Side-chain replacements in an antibody Fv modelled against UPF0235 protein X474_01765

The target is the bacterial UPF0235 protein X474_01765, with the sequence: MLELKPSADGVSFAVKVTPRASKDSLNGVVEGVLKIRLNAPPVDGAANKALVRFLAKTLNTSKSRVKIISGEKSRQKRIKVSGITPEEVKKGLGV

The starting Fv, numbered sequentially along each of its heavy and light chains, is: VH: EVQLQQSGAELVKPGASVKLSCKASGYTFTSYLMHWVKQRPGRGLEWIGRILPSDGYTKYNLKFKSKATLTVDKPSSTAYMQLSSLTSEDSAVYYCARFESDGSYGLAYWGQGTTLTVSS VL: QAVVTQESALTTSPGETVTLTCRSSTGAAVIGHYVNWVQEKPRHLFTGLIGGTSKRFPGVPARFSGSLIGNKAALTITGAQTEDEAIYFCALLYDFNWVFGGGTKLTVL

Predicted structure:
């Protein structure tokens, strides 16, 4: 089950990113961490932009509300989504 | 000290609109969700909606989506709720409430309420 | 859709332990709905007590505790005081919508 950390204005959770995939997709939850495959080159900025875009689309929110708050240069990152609830995240991610 | 100071009582006629205010102090206004709640005697509490003050993003209880409009003014740290096409069913006390995340998750700090009376 | 049910009234005495309950009409467990407890005193004075089912907000007396008992949420007042006479509301978070119970009037005699 995905570990969700609520905050005063949103929710944060950990993701583990696998770049160079054939398409963007959710790849399950392992030990509280959401695994994501991205069709993006292994260039730090490109992969991070693809991650934000994918999560914003998946959660039906704007890119400006999705931020990488730690791990920008790591495969394991912490994501914060502003303006939504833990239940909205669970529903949007199908977890 | 967190304080939510709401505007004074309103007496309005059916069909009119009214804009209620909630001035926040004692914290960083843009860092906390603001919620609005309706209370009628014998009817309990109803959640109206919430607003993210940093960019104005709103979510509404479907029941209030065509009735209430939530906005903020960041420079004055003030949240607003406009109620339109007023009827006697809108007569109530309305509260703003600040969300809290400090180890808990819920509505910790409440304004003193604004009484709205819709009378012909 | 979901209706949140509370006792309409309870009576206790100073020093006694009293438990207020909160349940969903759908019979679903309240776990994962981020139960909120608020207190209303006269002249519409609302104060948050408990959020996230069991966490006291800052400044809330330790005699107030929140828990889950079976498929219900519970607010327990251990050693009730006369100043605890008030109306207590619970709220459950469904998706993005807070659904409040009807409130329990607690009398302390």

All structures and binding outcomes described here are computational predictions, and none has been measured.

The first candidate carries light Y34F, in CDR-L1, where Tyr34 rests against target Pro86. The replacement is predicted to be strongly deleterious, and the starting design remains the current lead. The variant cannot be placed reliably on the target. Phenylalanine keeps the ring and lacks only the hydroxyl, which suggests that this group matters, although the contact with proline does not explain why.

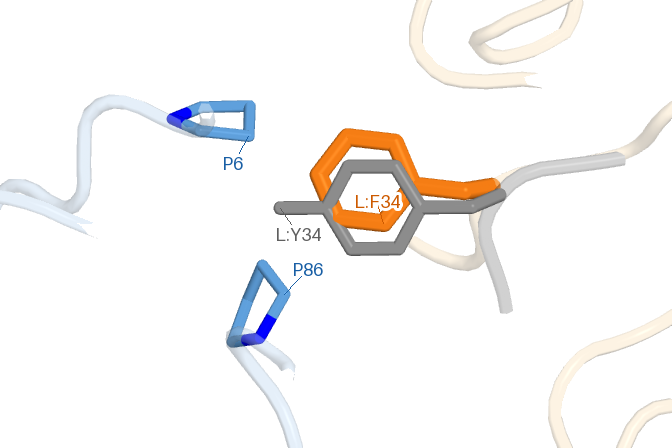
Light Y34F is overlaid on the starting pose, with the old side chain in gray, the new one in orange, and target Pro6 and Pro86 in blue. Each close-up shows one of several predicted models, with close polar atoms joined by dashes; the description keeps to bonds found in a majority of the models.

The next candidate carries heavy L33S, in CDR-H1. Leu33 forms a backbone-to-backbone hydrogen bond with target Ala8 and lies against Asp9 in the same loop. This change is predicted to be very harmful and is not kept. No dependable binding mode emerges. Serine could make the same backbone bond, so the likelier cause is the loss of the nonpolar bulk that fits against the target loop.

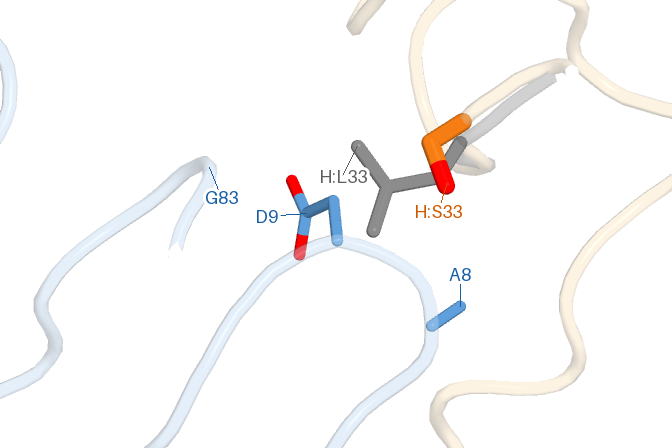
Heavy L33S is overlaid on the starting pose beside target Ala8, Asp9 and Gly83.

Heavy Y32A, Y57T and F99L are then made together. Tyr32 in CDR-H1 and Phe99 in CDR-H3 both touch target Ala8, while Tyr57 in CDR-H2 covers target Arg65 and Gly83. The combination is predicted to be strongly deleterious, leaving the current lead unchanged. The model finds no convincing complex. Exchanging all these rings for smaller side chains may remove too much contact surface, but no single replacement can be blamed.

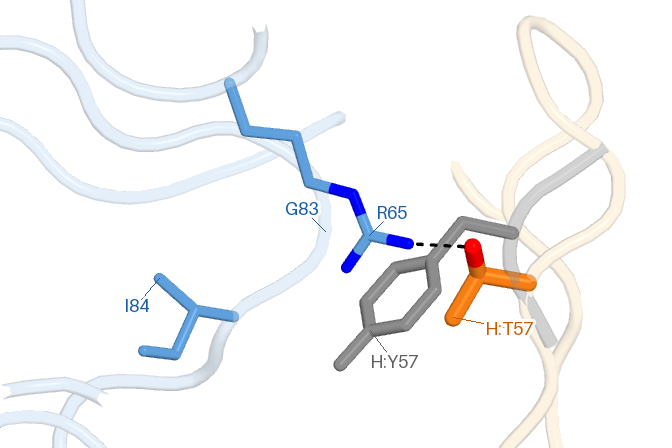
Heavy Y57T is shown with target Arg65, Gly83 and Ile84.

Another candidate combines heavy Y57F, heavy S101G and light H33N. Heavy Tyr57 lies against target Arg65 and Gly83. Heavy Ser101, in CDR-H3, touches Ser7 and Ala8 and hydrogen-bonds to the Ala8 backbone, while light His33, in CDR-L1, only grazes Glu87. The set is predicted to be beneficial, and this candidate becomes the current lead.

Heavy Phe57 keeps the contacts of the tyrosine, heavy Gly101 loses the hydrogen bond and merely brushes target residues 6 to 8, and light Asn33 remains marginal. Elsewhere, light Tyr34 reaches target Pro6, and light Phe96 gains contact with Glu87, including a backbone hydrogen bond. A small shift that seats the light chain more closely could account for the gain, which cannot be assigned to any one replacement.

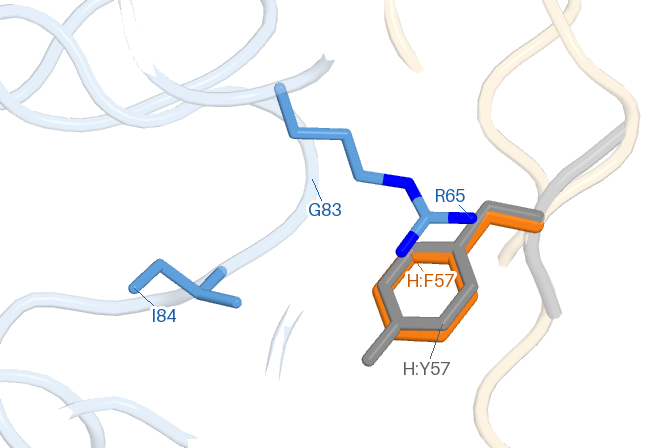
Heavy Y57F is shown with target Arg65, Gly83 and Ile84.

Light W96 is next placed in CDR-L3 by the replacement F96W. In the current lead, light Phe96 makes the backbone hydrogen bond to target Glu87 and sits against Glu87, Glu88 and Lys91 of the helix. The effect is predicted to be harmful, and phenylalanine stays. Trp96 retains only the Glu88 contact, and light Tyr34 loses Pro6. The larger indole probably fits this face of the helix less well and nudges the light chain out of position.

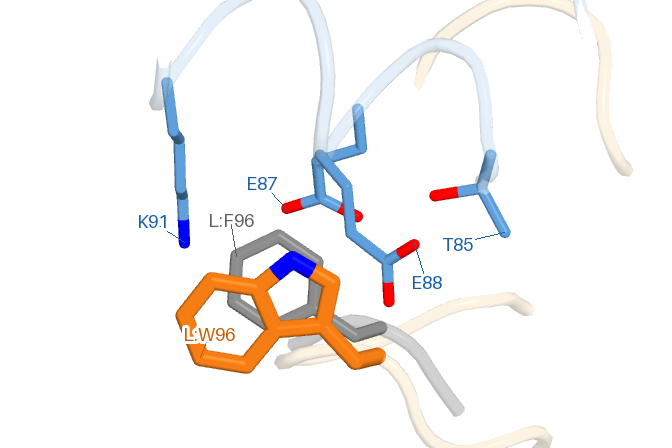
Light F96W is shown with target Thr85, Glu87, Glu88 and Lys91.

A further candidate joins heavy Y32K and L33I with light F96W. Heavy Tyr32 touches target Ala8, heavy Leu33 bonds to the Ala8 backbone and touches Asp9, and light Phe96 meets the helix at Glu87, Glu88 and Lys91. Together they are predicted to be strongly deleterious, and none is kept. The arrangement of the complex becomes uncertain. Because F96W alone has a milder effect, the heavy-chain changes probably add to the damage, perhaps by altering the surface that cradles Ala8 and Asp9.

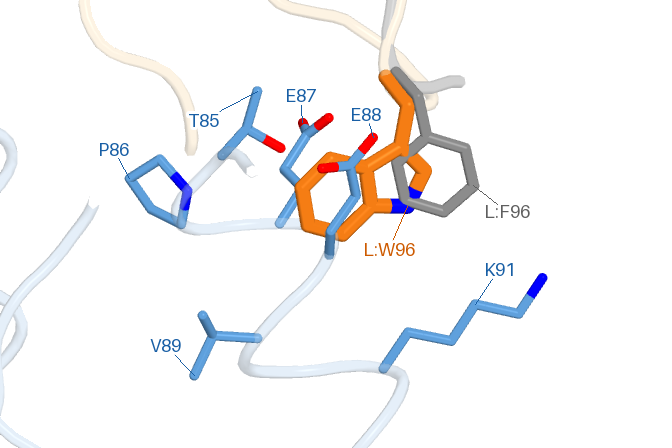
Light F96W is overlaid on the pose of the current lead, near target Glu87, Glu88 and Lys91.

The following candidate has light G32S, at a CDR-L1 glycine that makes no consistent contact with the target. It is predicted to be helpful and becomes the current lead. Ser32 makes no consistent contact either, but other residues rearrange. Heavy Lys59 forms a salt bridge with target Glu88, and light Asp95 forms a backbone hydrogen bond to Thr85 and a salt bridge with Lys91, all of which restore contacts of the starting design. Light Tyr34 gives up Pro6, and light Phe96 gives up Glu87. The effect appears indirect, possibly arising because serine restricts a loop that glycine leaves flexible.

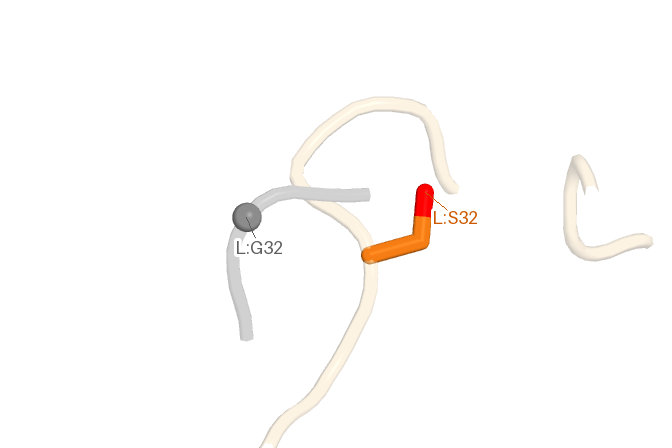
Light G32S is shown with the previous binder overlaid on the new pose, and no target residue lies close enough to be drawn.

Heavy L33Y, heavy Y105I and light Y34R are tested as a group. Heavy Leu33 adjoins target Ala8 and Asp9, heavy Tyr105 in CDR-H3 lies against Pro6 and Pro86, and light Tyr34 also touches Pro86. This candidate is predicted to be very harmful and is set aside. It yields no trustworthy model of the complex. Aromatic faces pair well with proline rings, and both tyrosines around Pro86 are removed here, while a tyrosine at heavy 33 may crowd the target loop. These possible causes cannot be separated.

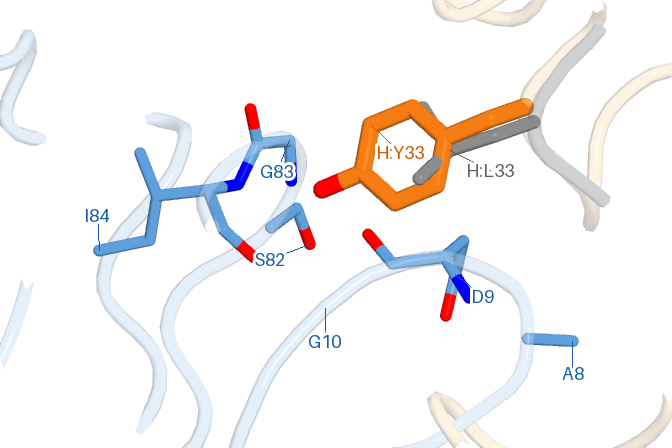
Heavy L33Y is overlaid on the pose of the current lead, among target Ala8, Asp9, Ser82 and Gly83.

Heavy L52I alters a CDR-H2 leucine that nestles against target Asp9, Ser82 and Gly83. The replacement is predicted to be strongly deleterious, so the current lead stands. The variant has no well-defined placement on the target. Isoleucine matches leucine in size and hydrophobicity but branches closer to the backbone, so the site probably depends on side-chain shape.

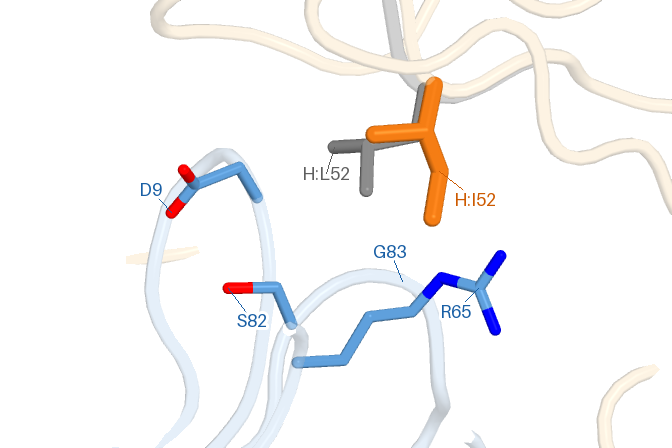
Heavy L52I is overlaid on the pose of the current lead, near target Asp9, Ser82 and Gly83.

Heavy F99L is next made by itself, at the CDR-H3 phenylalanine that touches target Ala8. It is predicted to be beneficial and is carried forward in the current lead. Leu99 preserves the Ala8 contact, light Leu93 gains contact with Pro86, and heavy Lys59 loses its salt bridge with Glu88. A smaller nonpolar side chain seems sufficient for the alanine methyl group and may let the target settle closer to CDR-L3. The result also points to Y32A or Y57T as the source of the earlier loss, although the background sequence has since changed.

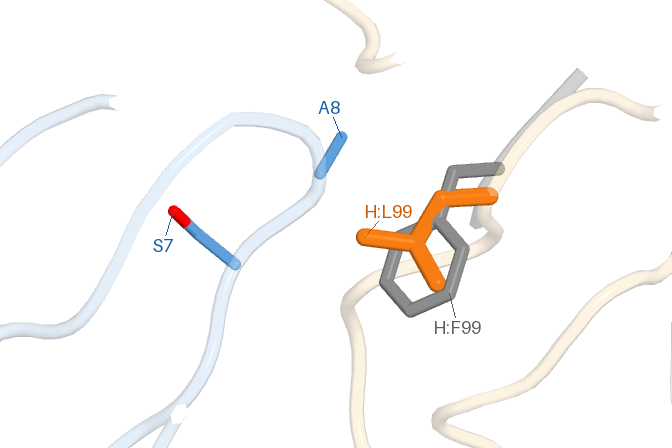
Heavy F99L is shown with target Ser7 and Ala8.

The next candidate carries heavy F57E, where Phe57 spans target Arg65 and Gly83. The change is predicted to be very harmful and is not adopted. Glu57 touches Arg65 and forms a salt bridge with it, but no longer reaches Gly83, and heavy Leu52 loses Gly83 as well. Heavy Asp55 already pairs with Arg65 in the starting design, so another carboxylate may add little, while removal of the ring appears to loosen the neighboring packing.

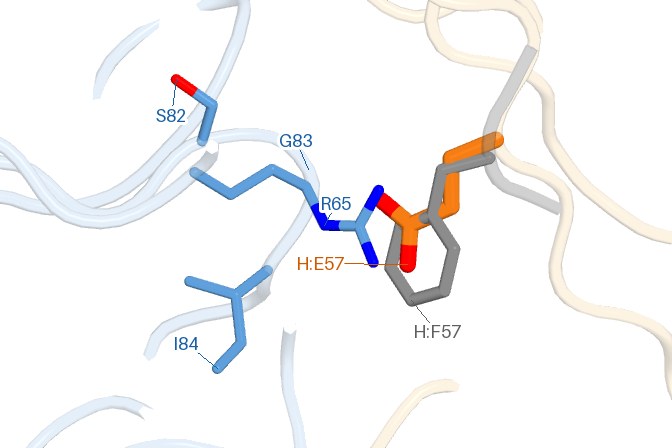
Heavy F57E is shown with target Arg65, Ser82, Gly83 and Ile84.

Heavy F57H changes the same phenylalanine over target Arg65 and Gly83. This replacement is predicted to be neutral, and the current lead keeps Phe57. His57 lies against Arg65 and hydrogen-bonds to it, though it lacks the Gly83 contact. The new bond may offset that loss, and unlike glutamate, histidine leaves the contacts of heavy Leu52 intact. Taken together, the variants suggest that a flat ring beside the arginine is more useful than an opposite charge.

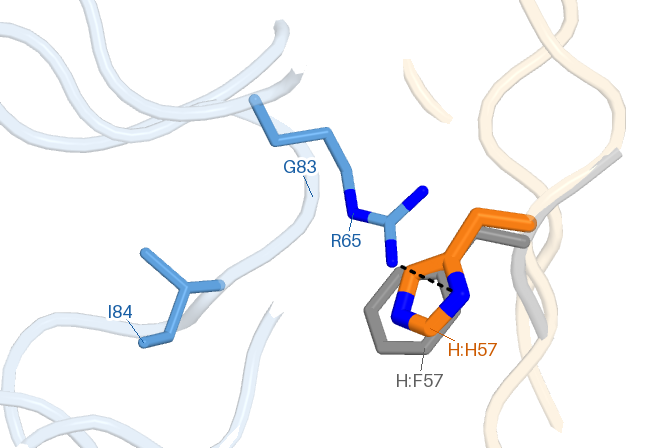
Heavy F57H is shown with target Arg65, Gly83 and Ile84.

Heavy L52I is now made in the background containing heavy Leu99, where Leu52 still touches target Asp9, Ser82 and Gly83. It is again predicted to be strongly deleterious and is discarded. As before, no reliable complex is obtained. The same result in both backgrounds supports a preference for the shape of leucine.

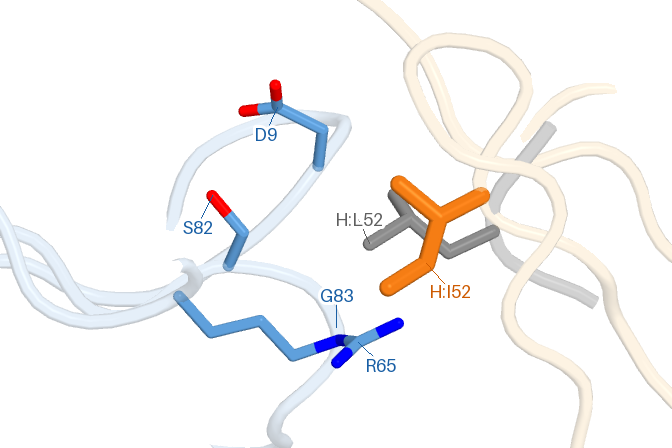
Heavy L52I is shown with target Asp9, Arg65, Ser82 and Gly83.

Light Y34L replaces a tyrosine that, in the current lead, contacts both target Pro6 and Pro86. The candidate is predicted to be very harmful, and Tyr34 is retained. Its binding mode cannot be resolved. Leucine lacks both the ring and the hydroxyl, and since phenylalanine is also disfavored, nonpolar bulk alone seems insufficient here.

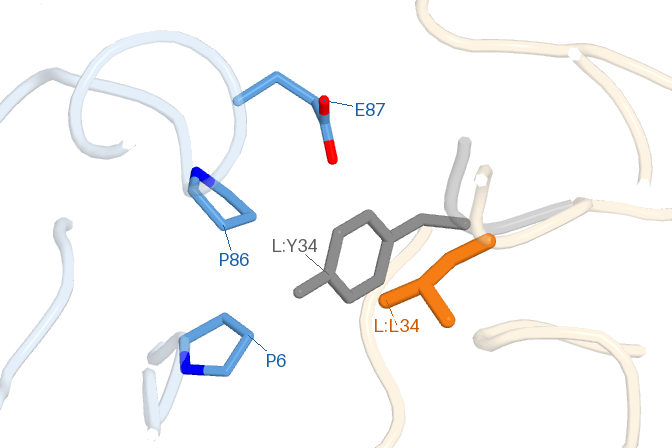
Light Y34L is overlaid on the pose of the current lead, near target Pro6, Pro86 and Glu87.

Heavy R50S changes a CDR-H2 arginine that hydrogen-bonds to the backbone of target Gly83 and forms a salt bridge with Glu88. This replacement is predicted to be strongly deleterious and is not kept. The model no longer settles on a credible complex. Serine is uncharged and much shorter, so it presumably cannot link the target loop and helix as arginine does.

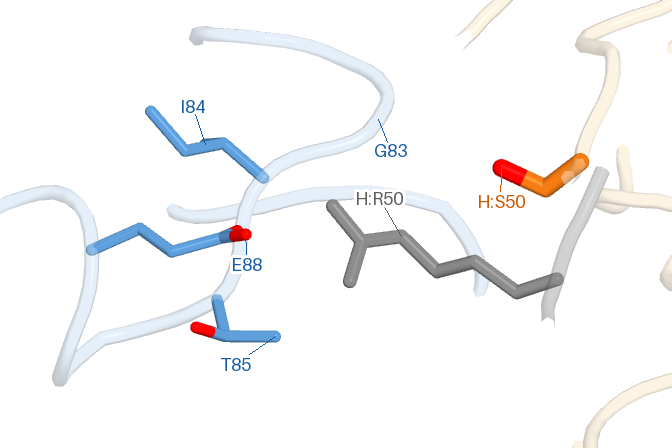
Heavy R50S is overlaid on the pose of the current lead, near target Gly83, Ile84, Thr85 and Glu88.

The best design overall carries heavy Y57F, F99L and S101G with light G32S and H33N. Its interface is modelled with confidence, and it is predicted to bind far better than the starting design. Its sequence is: VH: EVQLQQSGAELVKPGASVKLSCKASGYTFTSYLMHWVKQRPGRGLEWIGRILPSDGFTKYNLKFKSKATLTVDKPSSTAYMQLSSLTSEDSAVYYCARLEGDGSYGLAYWGQGTTLTVSS VL: QAVVTQESALTTSPGETVTLTCRSSTGAAVISNYVNWVQEKPRHLFTGLIGGTSKRFPGVPARFSGSLIGNKAALTITGAQTEDEAIYFCALLYDFNWVFGGGTKLTVL

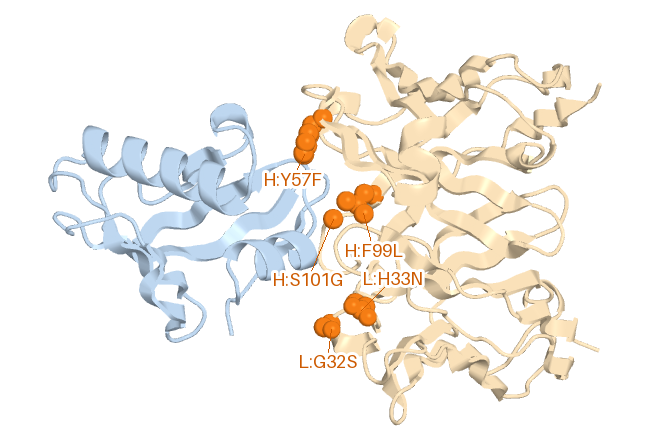
The final complex is shown with the target in pale blue, the binder in pale orange, and the side chains that differ from the start as orange spheres.

Against this target, the predictions favor a closely fitted, largely nonpolar surface supported by well-placed charges. The target loop at Ala8 and Asp9 is held by heavy Tyr32, Leu33 and Leu99, with leucine preferred to serine at 33 and to phenylalanine at 99. Target Ser82 and Gly83 favor leucine at heavy 52, while Arg65 suits a ring at heavy 57, either phenylalanine or histidine, alongside heavy Asp55. Target Pro6 and Pro86 are met by light Tyr34 and heavy Tyr105, though only the former is tested alone. Heavy Arg50 supplies the length and positive charge to join Gly83 and Glu88. Light Leu93, Asp95 and Phe96 cover the stretch from Thr85 into the helix, with Asp95 pairing with Lys91, and serine is favored over glycine at light 32, away from direct contact.

The predictions disfavor shortening heavy Leu33 or Arg50 to serine, moving the branch point of heavy Leu52, trading the ring at heavy 57 for a carboxylate, and enlarging light Phe96 to tryptophan. They also disfavor every tested departure from light Tyr34, even the loss of its hydroxyl alone.